Scientist: The target is the ubiquitin and WLM domain-containing metalloprotease SPCC1442.07c of Schizosaccharomyces pombe: GSIYTFNELVVLDYPHKDRALRYLERLRDDTGIKKIMDSHRWTVPLLSEMDPAEHTRHDSKTLGLNHNQGAHIELRLRTDRYDGFRDYKTVKSTLIHQLTHNVHGEHDSSFWELFRQLTKEADAADLL

The starting nanobody, numbered sequentially, is: DVQLVESGGGSVQAGGSLRLSCAASGRAPSSVMDAWFRQAPGKEREFVVAIFSKNKRTSYADSVKGRFTISVDNAKDTVYLQMNSLKPEDTAVYYCAAILATKGRRKLKEYWGLGTQVTVSS

Colleague: All structures and binding outcomes here are computed predictions, not measurements.

Scientist: How does the nanobody bind with Lys54 to Ser and Arg105 to Gly?

Colleague: Far more tightly than the start, by prediction, so both changes stay. In CDR2, Lys54 only grazes target Glu8, whereas Ser54 hydrogen-bonds to it. In CDR3, Gly105 keeps the backbone hydrogen bond to target Asp13, which needs no side chain. Either change could account for the gain.

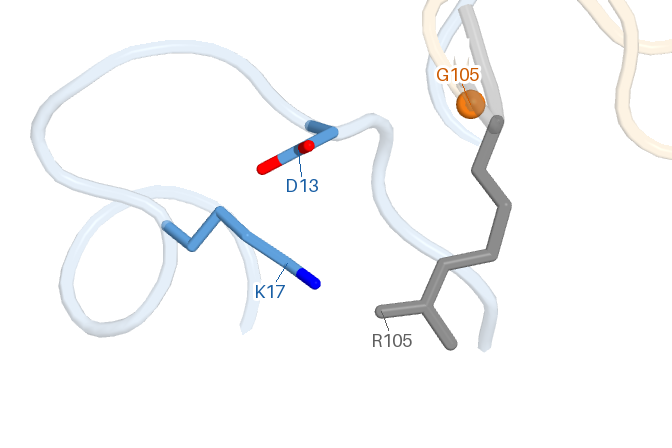
Arg105 to Gly is shown near target Asp13 and Lys17, with the old side chain gray, the new residue orange and target residues blue. Each close-up shows one of several predicted models, with close polar atoms joined by dashes; the discussion ignores those that don't recur across predictions.

Scientist: Does Arg57 to Lys strengthen binding?

Colleague: No, predicted binding stays about the same, so Arg57 remains. Lysine gives up arginine's salt bridge to target Glu8 and hydrogen bond to the target's Asn7 backbone. New hydrogen bonds from binder Glu44 and Arg45 to target Gln69 may compensate.

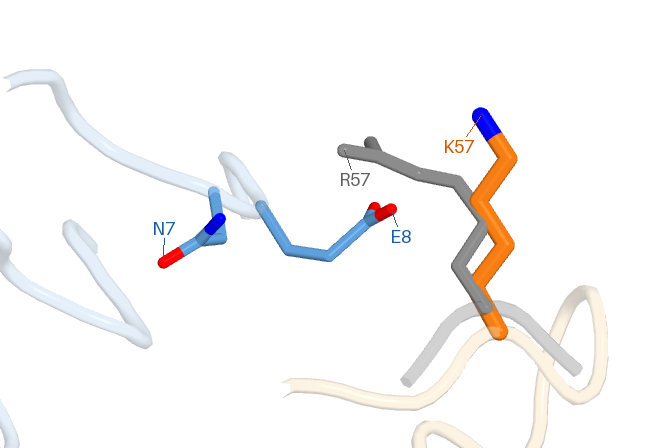
Arg57 to Lys is shown with target Asn7 and Glu8.

Scientist: How would you categorise Arg57 to Tyr, Ile99 to Asn and Gly105 to Tyr together?

Colleague: Strongly affinity-reducing in the prediction, with no reliable placement of the binder. Ile99 rests against target His72, and polar asparagine may suit that spot poorly, but this step cannot separate the three changes.

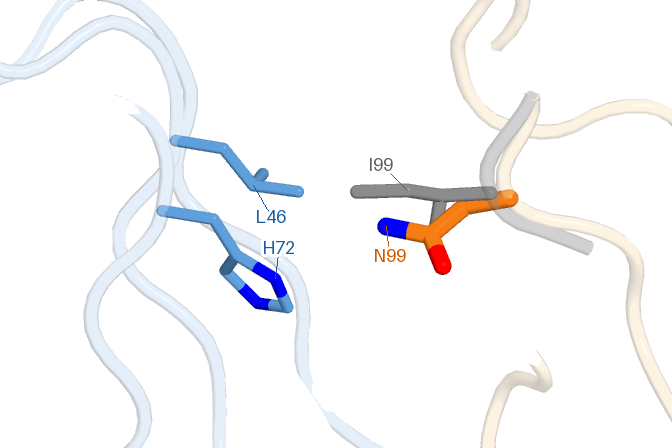
Ile99 to Asn is overlaid on the earlier pose beside target Leu46 and His72.

Scientist: How does Ile99 to Tyr with Leu108 to Tyr compare with the best design so far?

Colleague: It is predicted to bind far more weakly. Ile99 meets target His72, and Leu108 meets target Val10 and Leu12. Two bulky rings may crowd this surface, though the variant's pose is too uncertain to tell.

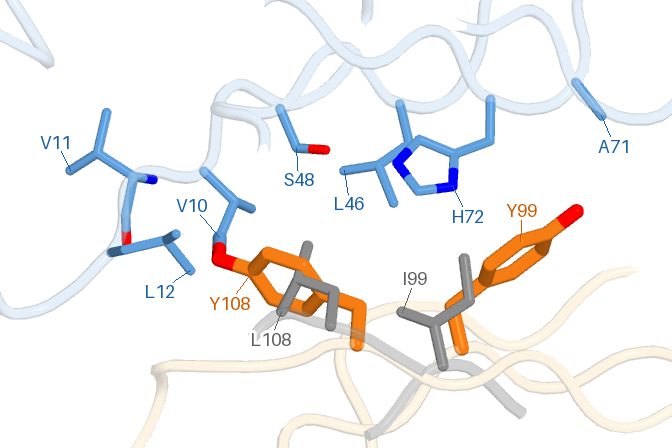
Ile99 to Tyr and Leu108 to Tyr appear with target Val10, Leu12, Leu46 and His72.

Scientist: Does Gly105 to Tyr with Lys107 to Ala help?

Colleague: No, predicted binding gets much weaker, and no dependable pose emerges. Alanine cannot replace Lys107's salt bridge to target Glu54, and tyrosine adds bulk where the backbone meets target Asp13. Either could hurt.

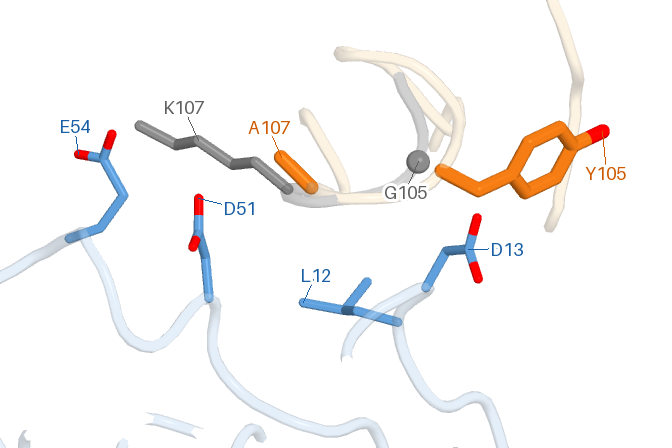
Gly105 to Tyr and Lys107 to Ala appear with target Asp13 and Glu54.

Scientist: Where do Met33 to Ile and Arg57 to Ser fall?

Colleague: Together they sharply reduce predicted affinity and leave the pose unresolved. Met33, in CDR1, lies against target Leu46, where branched isoleucine may fit less easily. Serine also lacks arginine's reach and charge for target Asn7 and Glu8.

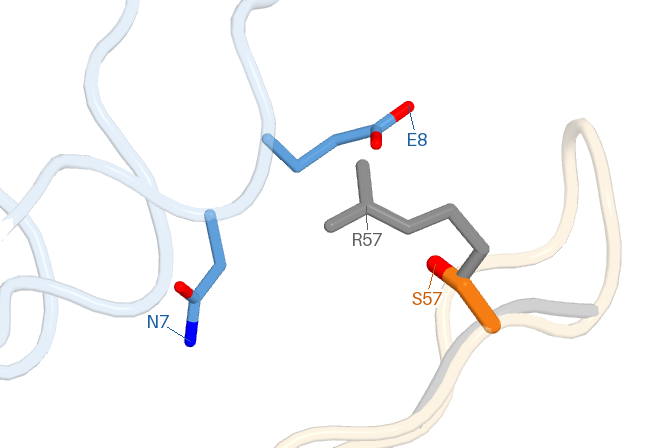
Arg57 to Ser is overlaid on the earlier pose beside target Asn7 and Glu8.

Scientist: How does the Ile99 to Val variant bind?

Colleague: About like the best design so far, by prediction, so Ile99 stays. Valine touches target Leu46 instead of His72, which binder Leu108 picks up. A slightly smaller aliphatic side chain seems tolerated.

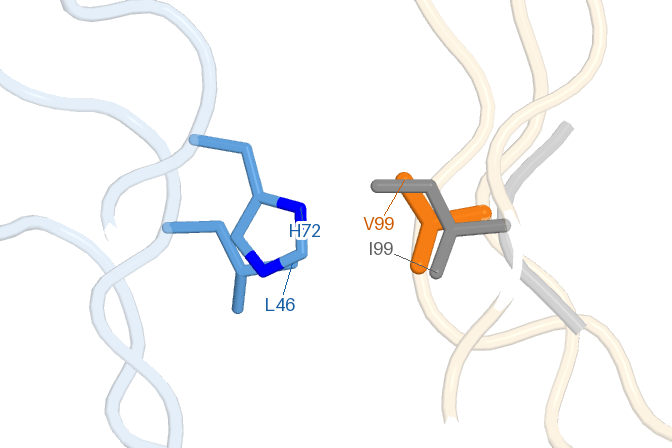
Ile99 to Val is shown with target Leu46 and His72.

Scientist: Do Phe52 to Trp, Gly105 to Lys and Leu108 to Phe strengthen binding?

Colleague: No, modelled binding is far weaker, without a trustworthy pose. All three enlarge residues already in contact: Phe52 with target Glu8, Pro45 and Leu46, Gly105 with target Asp13, and Leu108 with target Val10 and Leu12. Crowding is a plausible cause.

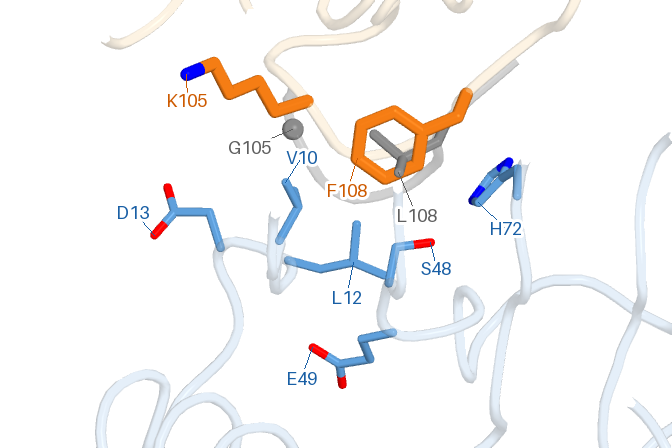
Leu108 to Phe and Gly105 to Lys appear with target Val10, Leu12 and Asp13.

Scientist: How would you class Leu108 to Lys alone?

Colleague: As strongly affinity-reducing in the model, which cannot place the variant reliably. Leucine covers the target's hydrophobic Val10 and Leu12, and burying a charge there is probably costly.

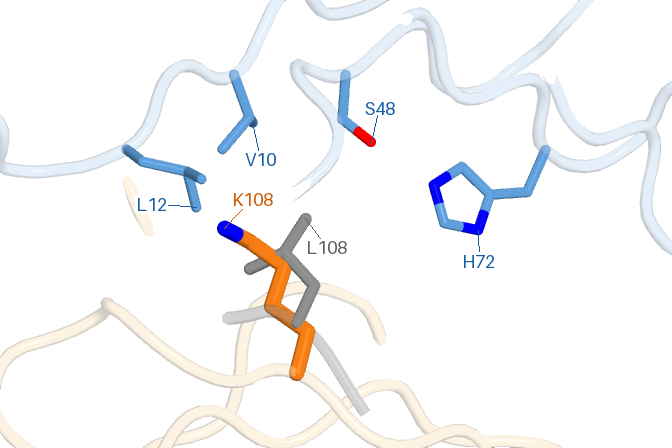
Leu108 to Lys is shown with target Val10, Leu12, Ser48 and His72.

Scientist: And how does Gly105 to Ser compare?

Colleague: It is expected to bind much more weakly, and its contacts are uncertain. Glycine may allow a loop shape that favors backbone pairing with target Asp13. Yet the original arginine makes that bond too, so contacts alone don't explain the loss.

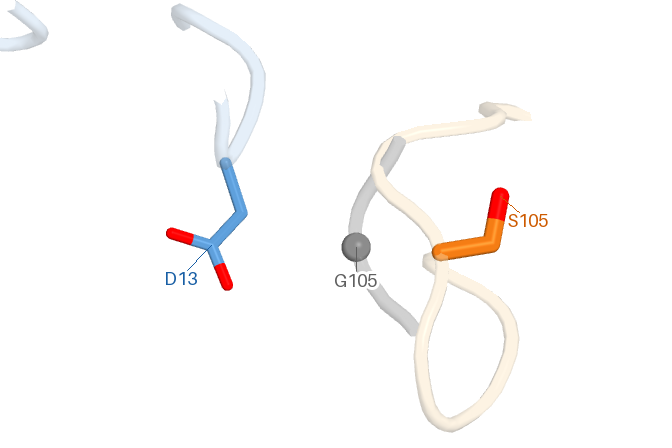
Gly105 to Ser is overlaid on the earlier pose beside target Asp13.

Scientist: Does Ala101 to Arg strengthen binding?

Colleague: Yes, predicted binding improves, and the change is kept. Alanine has no stable target contact, whereas arginine reaches from CDR3 to hydrogen-bond with the backbone of target Val11. That apparently outweighs the lost packing of binder Arg106 against target Asp13.

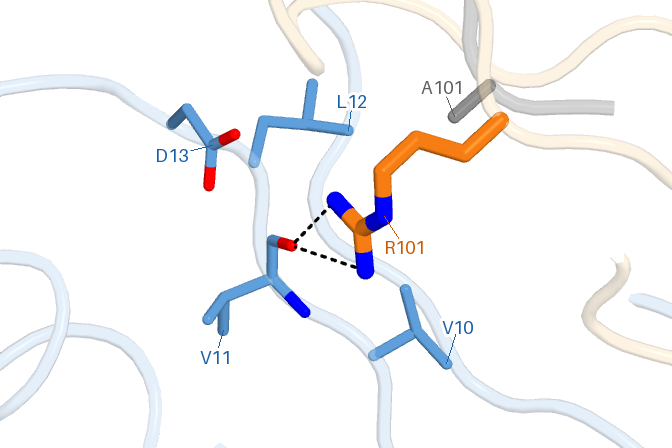
Ala101 to Arg is shown with target Val10 through Asp13.

Scientist: Which category fits Ser54 to Arg?

Colleague: Affinity-enhancing, by prediction, and it carries forward. The hydrogen bond to target Glu8 becomes a salt bridge. Binder Arg57 meanwhile releases target Asn7 and Glu8, so Arg54 seems to take over as the acid's partner.

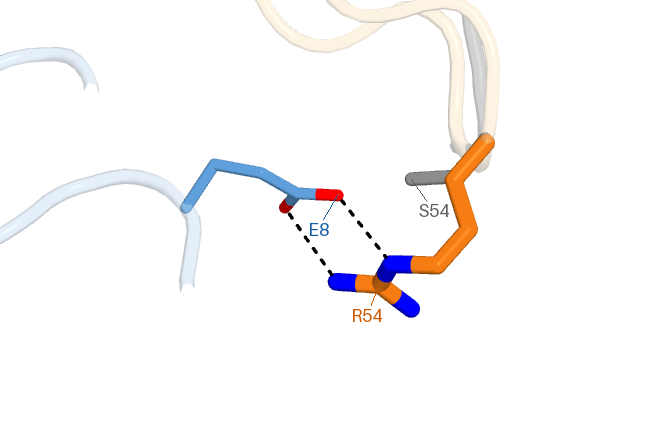
Ser54 to Arg is shown with target Glu8.

Scientist: How does the design bind with Val32 to Ser, Phe52 to Asn and Arg106 to Pro?

Colleague: Far more weakly in the prediction, and in a shifted pose. Ser32 loses valine's contact with target Leu46. Asn52 trades packing against target Asn7, Glu8 and Pro45 for a hydrogen bond to Glu8. Pro106 leaves target Asp13 and Tyr14, only brushing Asp51 and Glu54. The binder's Arg54 salt bridge and Arg101 hydrogen bond also disappear, so no single cause stands out.

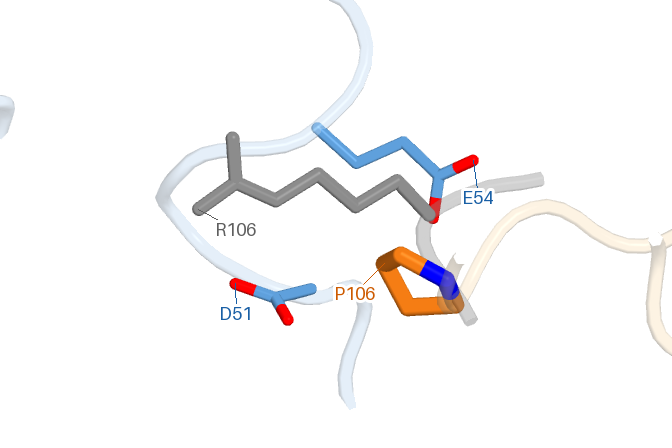
Arg106 to Pro appears near target Asp51 and Glu54, with the old binder overlaid on the new pose.

Scientist: Do Phe52 to Ile, Lys56 to Gly and Arg57 to Lys help?

Colleague: Yes, computed binding strengthens, and all three stay. Ile52 keeps phenylalanine's contacts with target Asn7, Glu8 and Pro45, Lys57 newly leans on Asn7, and position 56 still has no lasting contact. Binder Ala50, Arg54 and Asn55 gain contacts with target Pro45, Glu8 and Asn7 respectively, while binder Phe37, Arg45 and Ser59 lose theirs with target Ala71, Gln69 and Asn7. CDR2 may sit more snugly, but the credit belongs to the combination.

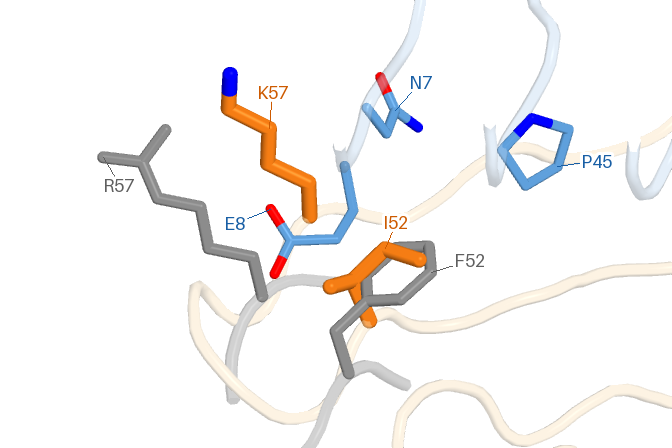
Phe52 to Ile and Arg57 to Lys appear with target Asn7, Glu8 and Pro45.

Scientist: How would you categorise Ile99 to Met with Arg101 to Tyr?

Colleague: Affinity-reducing, as modelled. Methionine retains the contacts with target Leu46 and His72. Tyrosine rests on target Val10 but forfeits the hydrogen bond to the Val11 backbone, and binder Leu108 loses target Leu12. Those losses may explain the decline.

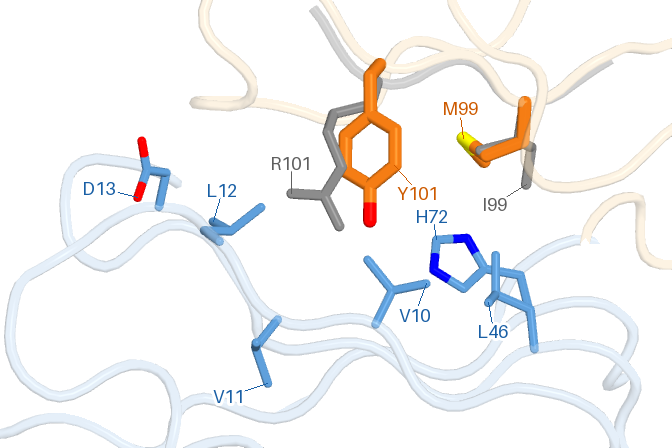
Ile99 to Met and Arg101 to Tyr appear with target Val10, Val11, Leu46 and His72.

Scientist: How does a variant with Ser59 to Thr, Arg54 to Asp and Leu108 to Val bind?

Colleague: Much more weakly than the best design so far, by prediction. Asp54 replaces the salt bridge with a like charge beside target Glu8, and the shorter Val108 scarcely reaches target Val10 and Leu12. Binder Arg101 and Gly105 lose their hydrogen bonds to the target backbone. Thr59 engages target Asn7, Thr43 and Pro45, which serine only skims, and binder Arg106 and Lys107 gain contacts, but apparently too little to compensate.

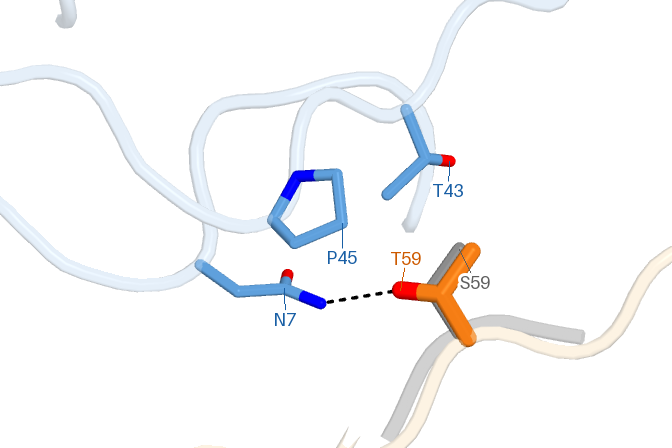
Ser59 to Thr is shown with target Asn7, Thr43 and Pro45.

Scientist: Which design is best overall?

Colleague: The one carrying Ile52, Arg54, Gly56, Lys57, Arg101 and Gly105, predicted to bind far better than the start, with a confidently modelled interface: DVQLVESGGGSVQAGGSLRLSCAASGRAPSSVMDAWFRQAPGKEREFVVAIISRNGKTSYADSVKGRFTISVDNAKDTVYLQMNSLKPEDTAVYYCAAILRTKGGRKLKEYWGLGTQVTVSS

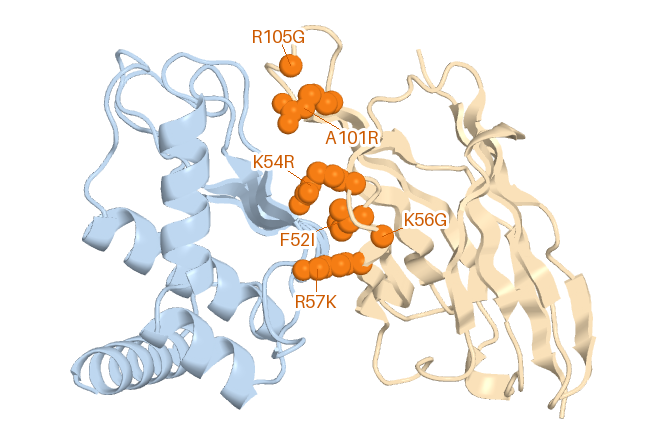
The final complex shows the target in pale blue, the binder in pale orange and side chains differing from the start as orange spheres.

Scientist: What does this target want from a binder?

Colleague: The predictions favor hydrophobic side chains of fitting size: binder Leu108 on target Val10 and Leu12, isoleucine or valine at binder 99 near target Leu46 and His72, and binder Val32, Met33 and Ile52 over target Pro45 and Leu46. Around these they favor long, basic side chains: Arg54 for target Glu8, Lys107 for target Glu54, and Arg101 for the target's Val11 backbone. At binder 105, opposite target Asp13, they prefer glycine.

They disfavor lysine at binder 108 and even serine at 105. Judging only from combined changes, they also argue against aromatics at 99 or 108, a shorter side chain at 108, an acid at 54, and polar replacements for the hydrophobic contacts.